The target is a PucR C-terminal helix-turn-helix domain-containing protein from Actinomycetes.

Target sequence: MAIGRPQPGPGGVVQSYEEALNALELAERLGLDDPVLRAADLLVYPVLTRDRQAMADLVLGTLGPLTTARGGAEPLLDTLTAYFDSGCVAAEAARRLSLSVRAMTYRLDRIHKLTGANPADPAHRYMLQTAVIGARLLGWPAKDL

Starting minibinder: SNSEEEDRLARMIIILIAGLMIYHIERAPPSELERYLRYFKELEKAAEENDAKRAVEIYDAML

All structures and binding effects described here are computed predictions, not measurements.

## Candidate 1

What does Met12Trp, in the binder's first helix, do?

Result: It is predicted to be tolerated, and the starting design remains the reference for comparison. Tryptophan keeps methionine's contact with target Ile133 and also reaches target Arg136, with no evident benefit.

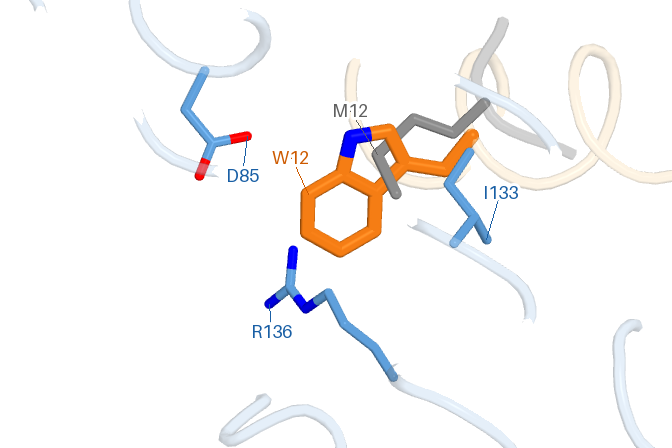
Met12Trp beside target Asp85, Ile133 and Arg136, with the old side chain gray, the new one orange and target residues blue. Only one of the repeated predictions is pictured each time, with dashes for its possible hydrogen bonds; the text counts only contacts that most of the models share.

## Candidate 2

How does Glu5Pro, early in helix 1, fare?

Result: Predicted binding is about unchanged. Contact moves from target Val36 to Leu37, and binder Leu9 gains target Asp41. Proline may be acceptable because a helix's first turn needs fewer backbone hydrogen-bond donors.

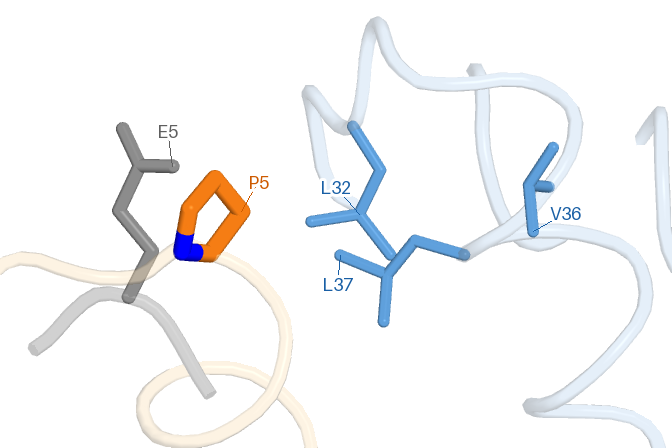
Glu5Pro near target Leu32, Val36 and Leu37.

## Candidate 3

What follows from combining Leu9Pro, Ile13Thr, Ile15Ser and Lys53Ser?

Result: The design is far less likely to bind, by the model, and cannot be placed reliably. In the reference, Leu9 and Ile13 cover target Ala40, Ile15 meets target Tyr126, Gln129 and Ile133, and Lys53 meets target Leu43. Lost hydrophobic surface and a proline within the helix are both plausible causes.

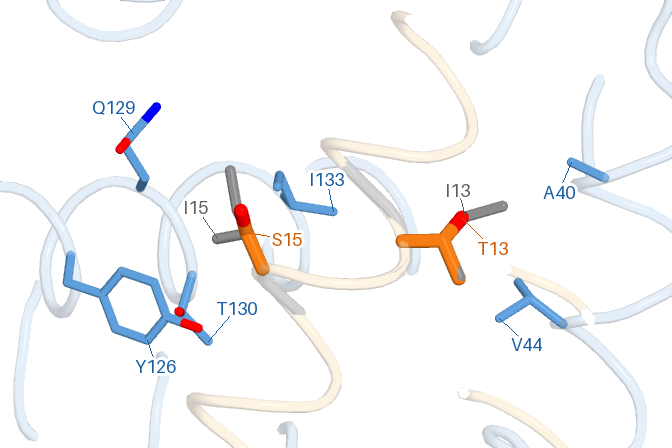
Ile15Ser and Ile13Thr overlaid on the reference pose, near target Ala40, Val44, Tyr126 and Ile133.

## Candidate 4

Does removing a methyl group from helix 1 with Ala18Gly matter?

Result: It is predicted to boost binding, and this design becomes the reference. Alanine rests against target Tyr126, whereas glycine only grazes it. The missing methyl may let the binder's backbone settle closer to the tyrosine.

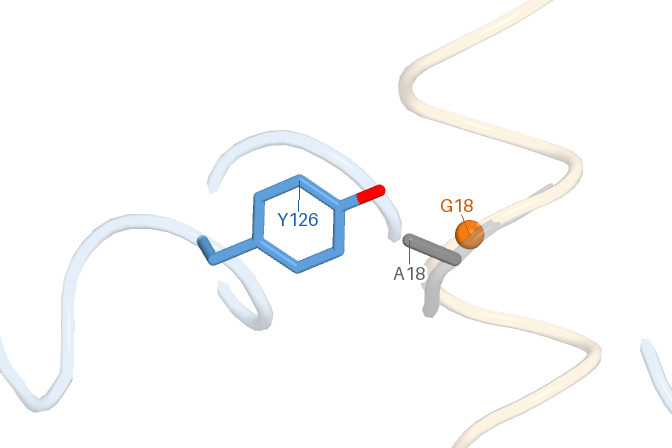
Ala18Gly beside target Tyr126.

## Candidate 5

What happens when Asp60Gln removes a charge from helix 3?

Result: The modelled interaction gets stronger, and Gln60 is carried forward. The salt bridge to target Arg50 disappears, glutamine finds no lasting partner, and binder Val56 loses target Leu43. These contacts do not explain the gain.

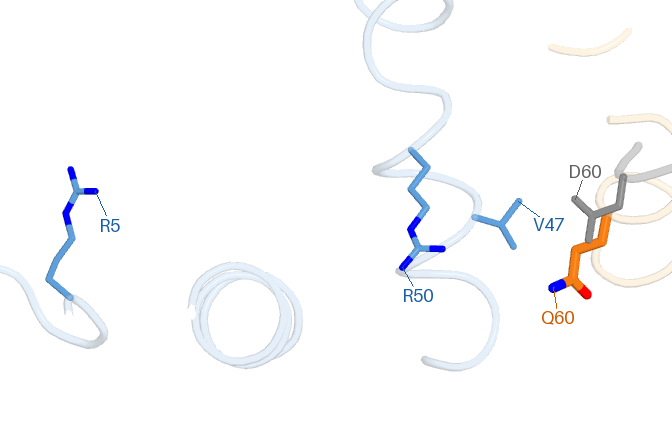
Asp60Gln near target Arg5, Val47 and Arg50.

## Candidate 6

How does helix 1 respond to Met12Glu?

Result: Modelled binding holds level, so the reference stays. Glutamate still lies against target Ile133 and adds a salt bridge to target Arg136, but repulsion from nearby target Asp85 may cancel that attraction.

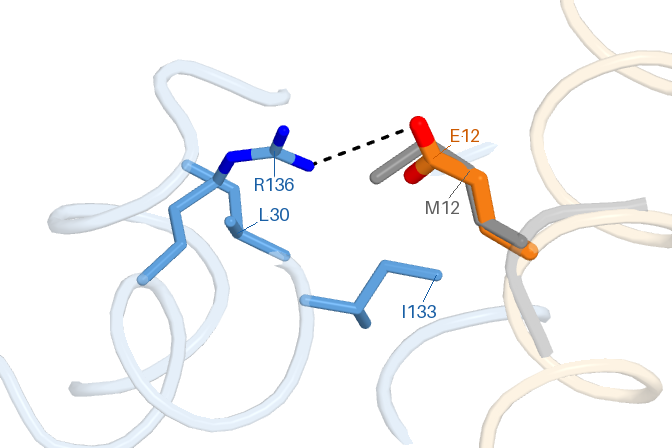
Met12Glu near target Leu30, Ile133 and Arg136.

## Candidate 7

What is the joint effect of Glu5Phe, Ile17Leu, Ile22Trp and Leu63Lys?

Result: The set is predicted to be tolerated but is not kept. Phe5 gains target Pro35, Val36 and Ala39, Leu17 brushes target Leu48, and Lys63 forms a salt bridge with target Asp51. Losses may offset these gains: position 22 leaves target Tyr126, and binder Leu20 leaves target Ala54.

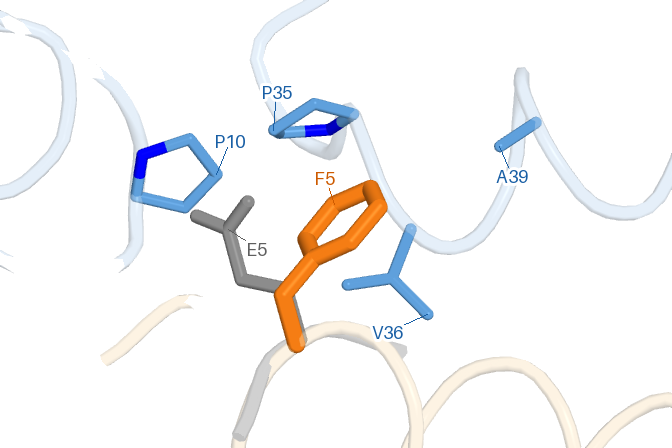
Glu5Phe near target Pro35, Val36 and Ala39, with the old binder overlaid on the new pose.

## Candidate 8

How do Ser3Asp, Met12Glu, Ile17Leu and Lys53Glu fare together?

Result: They are predicted to be advantageous, and all enter the reference. Glu12 pairs with target Arg136, Leu17 gains target Val47, and Glu53 and binder Val56 meet target Leu43, while Asp3 has no stable partner. Met12Glu alone is neutral, so the added packing may matter, though no single substitution can be credited.

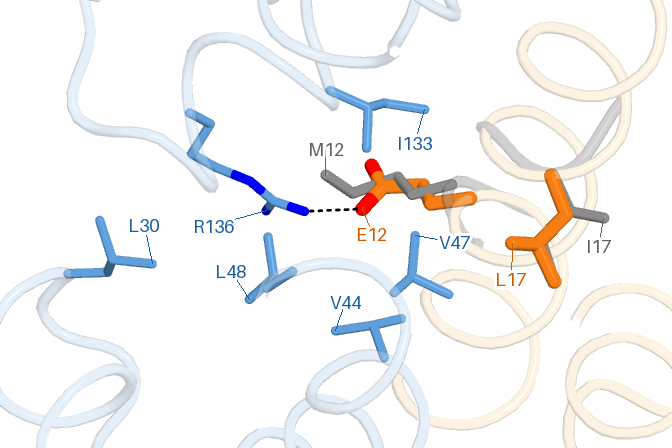
Met12Glu and Ile17Leu near target Val47, Leu48, Ile133 and Arg136.

## Candidate 9

What comes of Leu16Ile, Gly18Glu, Tyr23Arg and Tyr59Lys?

Result: They are predicted to diminish binding sharply, leaving no dependable bound arrangement. In the reference, Leu16 touches target Ile133, Gly18 sits by target Tyr126, and Tyr23 and Tyr59 hydrogen-bond to target Asp57 and Asp51. Positive charges might suit those acids, but probably cannot replace the rings' packing against target Leu58 and Val47.

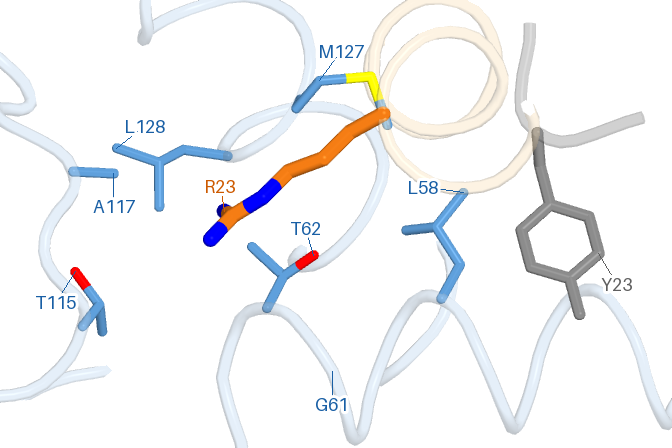
Tyr23Arg overlaid on the reference pose, near target Leu58, Thr62 and Met127.

## Candidate 10

Where do Glu6Leu, Leu9Asp, Ile13Thr and Leu20Glu, all in helix 1, lead?

Result: The modelled interaction gets much weaker, and its geometry is uncertain. Glu6 has no regular partner to lose, but Leu9 and Ile13 cover the nonpolar patch around target Ala40, and Leu20 covers target Ala54 and Met55. Burying polar or charged groups there is probably costly.

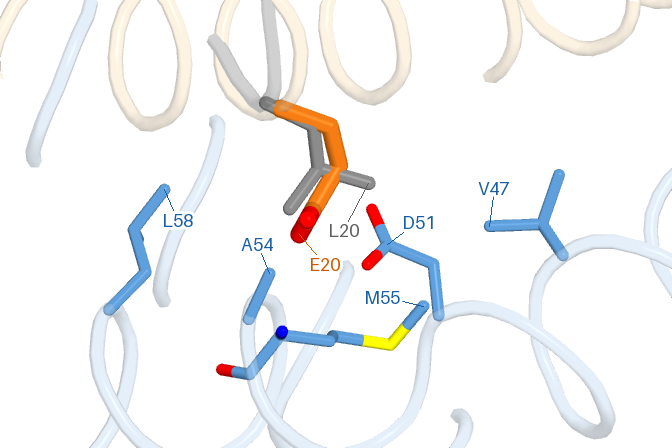
Leu20Glu overlaid on the reference pose, near target Asp51, Ala54 and Met55.

## Candidate 11

What do Glu5Trp, Glu6Tyr, Gly18Trp and Tyr23Lys do?

Result: This combination is predicted to be severely damaging, and no trustworthy complex emerges. Neither glutamate holds the target in the reference. Trp18 may crowd target Tyr126, while Lys23 removes the ring that lies across target Ala54, Asp57 and Leu58.

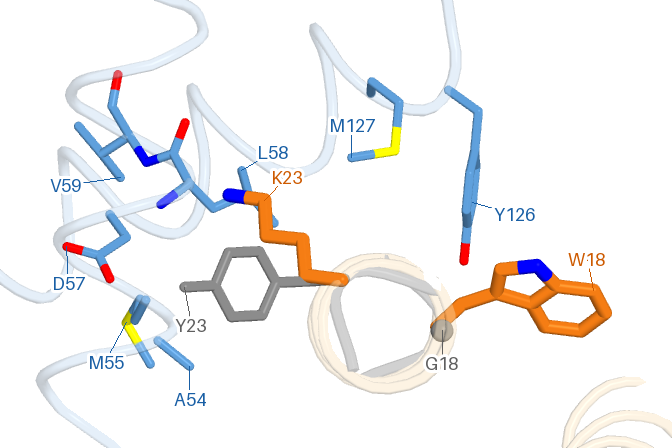
Tyr23Lys and Gly18Trp overlaid on the reference pose, near target Ala54, Asp57, Leu58 and Tyr126.

## Candidate 12

Does shortening an acidic side chain with Glu12Asp matter?

Result: By the model, the design is about as likely to bind, and Glu12 stays. Aspartate keeps target Ile133 but loses both the bridge to target Arg136 and the proximity to target Asp85, changes that may balance.

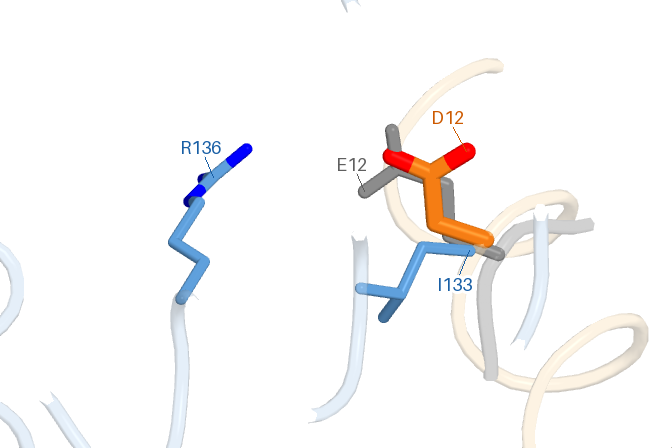
Glu12Asp beside target Ile133 and Arg136.

## Candidate 13

What does the charge reversal Arg8Glu do in helix 1?

Result: It is predicted to be tolerated, though Arg8 is retained. The salt bridge to target Asp85 vanishes, as does binder Ile13's contact with target Leu43. The bridge apparently contributes little, as is common for ion pairs exposed to water.

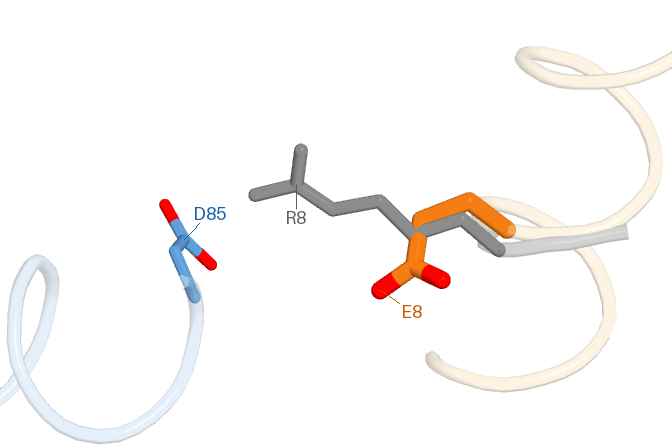
Arg8Glu beside target Asp85.

## Candidate 14

How does the binder fare with Arg8Tyr, Glu12Leu, Ile15Tyr and Leu63Tyr?

Result: It is far less likely to bind, by the model, and shifts on the target. Tyr8 hydrogen-bonds to target Asp85, Leu12 keeps target Ile133, and Tyr63 moves from target Asp51 to Arg50. Tyr15 loses target Ile133 and a backbone hydrogen bond to target Thr130. Since positions 8 and 12 accept other changes, bulk at 15 is a reasonable but unproven suspect.

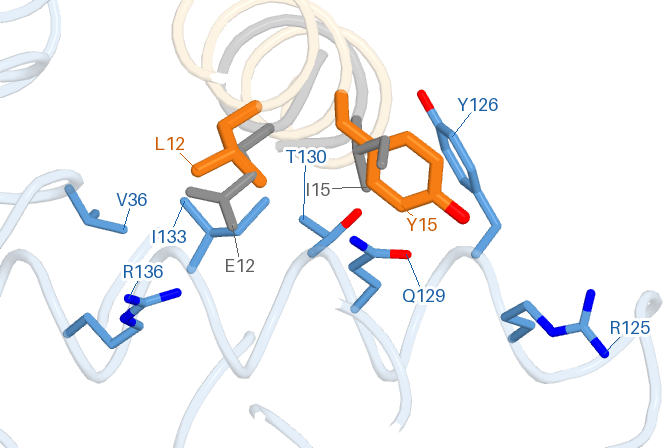
Ile15Tyr and Glu12Leu near target Tyr126, Gln129, Thr130 and Ile133.

## Candidate 15

What follows from Ile13Val, Leu16Asn, Ala52Ser and Glu53Lys?

Result: Predicted binding falls steeply, with no reliable placement. In the reference, Ile13 contacts target Ala40, Leu43 and Val44, Leu16 contacts target Ile133, and positions 52 and 53 border target Leu43. Polar Asn16 probably suits its hydrophobic site poorly, and the shorter Val13 may loosen the fit.

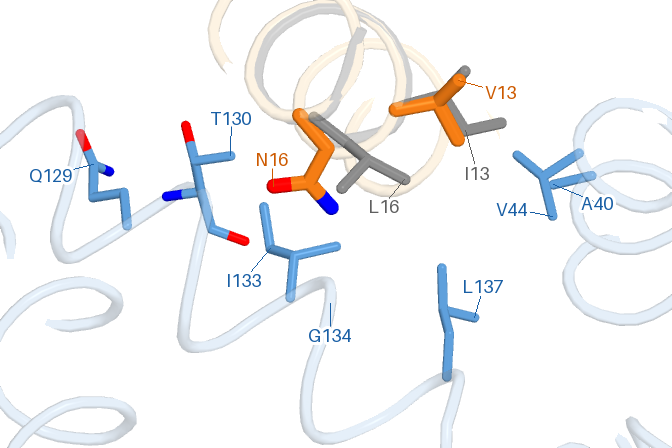
Leu16Asn and Ile13Val overlaid on the reference pose, near target Ala40, Val44, Ile133 and Leu137.

## Candidate 16

What is the effect of Leu9Met in helix 1?

Result: The modelled interaction is about as strong, and Leu9 stays. Methionine keeps target Ala40 and trades target Val36 and Leu37 for Ala39, suggesting that this patch accepts different nonpolar shapes.

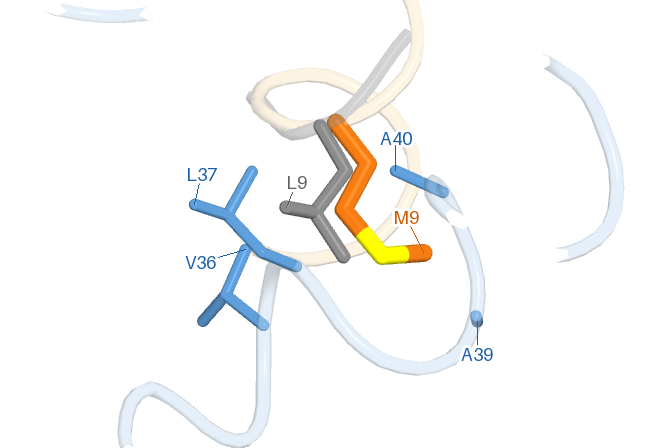
Leu9Met near target Val36, Leu37, Ala39 and Ala40.

## Candidate 17

What does Gly18Ala do in the current reference?

Result: It is predicted to diminish binding, so glycine remains. Alanine makes no lasting contact, and neighbouring binder Gly19 loses its backbone hydrogen bond to target Tyr126. This supports the idea that glycine allows a closer approach.

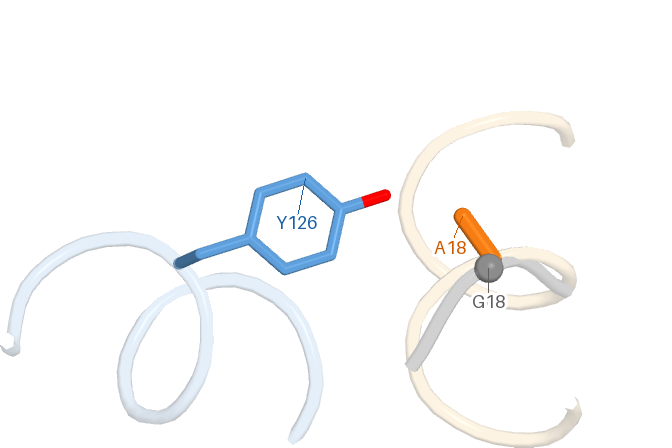
Gly18Ala beside target Tyr126.

## Candidate 18

How do Asn2Val, Glu6Thr, Leu9Val and Gly18Glu combine?

Result: They are predicted to be tolerated, leaving the reference unchanged. Val2 and Thr6 skim target Val36, Val9 keeps only target Ala40, and binder Ile15 loses target Tyr126. Glu18 has no stable partner. The contacts do not explain why glutamate passes here when alanine does not, although the other substitutions may compensate.

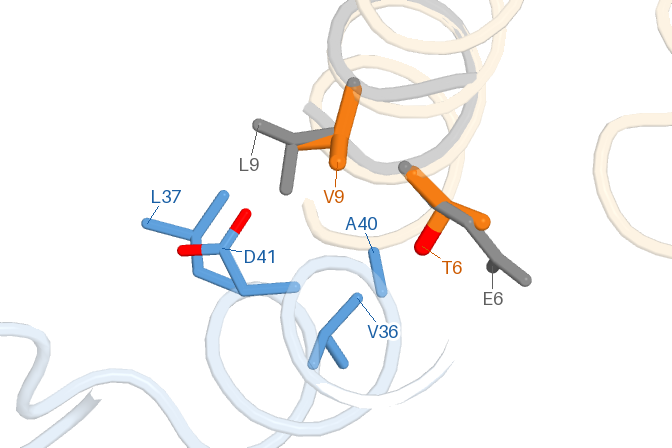
Leu9Val and Glu6Thr near target Val36, Leu37, Ala40 and Asp41.

## Candidate 19

What comes of Glu5Ser, Tyr23Phe, Glu53Val and Gln60Leu?

Result: The design is more likely to bind, by the model, and becomes the reference. Phe23 keeps the packing against target Ala54, Asp57 and Leu58 without tyrosine's hydrogen bond. Leu60 adds target Val47 to glutamine's contact with target Pro46, while Ser5 and Val53 make no persistent contact. Extra nonpolar coverage may explain the gain, but no substitution is isolated.

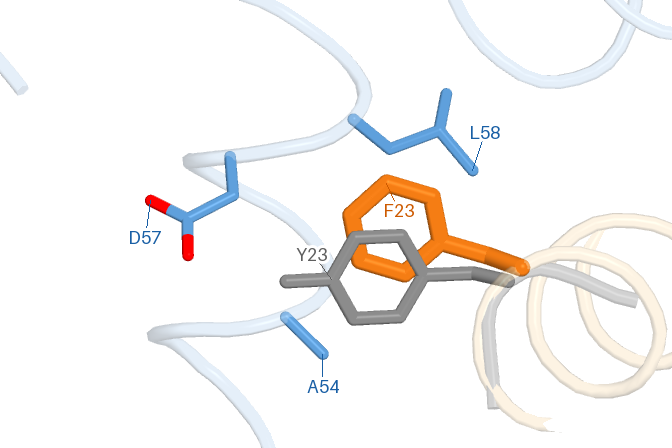
Tyr23Phe beside target Ala54, Asp57 and Leu58.

## The overall best

Candidate 19 is the best design: SNDESEDRLAREIIILLGGLMIFHIERAPPSELERYLRYFKELEKAAEENDAVRAVEIYLAML

It carries Ser3Asp, Glu5Ser, Met12Glu, Ile17Leu, Ala18Gly, Tyr23Phe, Lys53Val and Asp60Leu. By the model, it is far more likely to bind than the starting design, and its interface is confidently predicted.

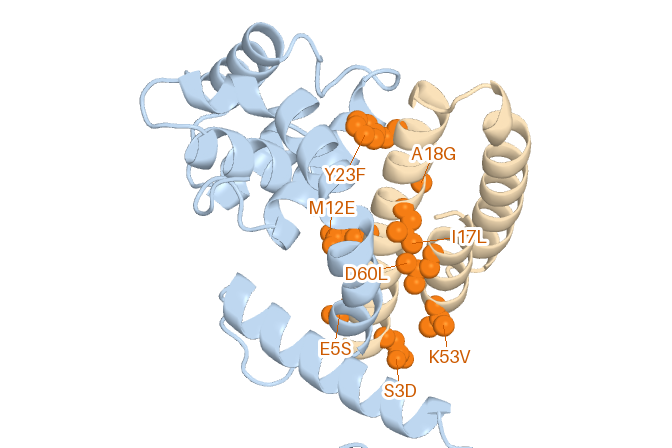
The final complex, with the target pale blue, the binder pale orange and side chains that differ from the start as orange spheres.

## What the predictions favor

The predictions favor a largely hydrophobic helix 1. Aliphatic side chains at binder positions 9 and 13 cover the patch around target Ala40, those at 15 and 16 meet target Ile133, and leucines at 17 and 20 reach target Val47, Ala54 and Met55. Glycine is preferred at 18, beside target Tyr126, and an aromatic ring at 23, where the hydroxyl appears dispensable. From helix 3, binder Val56, Tyr59 and Leu60 cover target Leu43, Pro46 and Val47, while binder His24 and Tyr59 hydrogen-bond to target Asp51.

Salt bridges from binder positions 8, 12 and 60 appear optional. The predictions disfavor alanine at 18 and, on evidence from combined substitutions only, proline at 9, polar residues at 9, 13, 15, 16 or 20, large rings at 15 or 18, and positive charges replacing the aromatics at 23 and 59.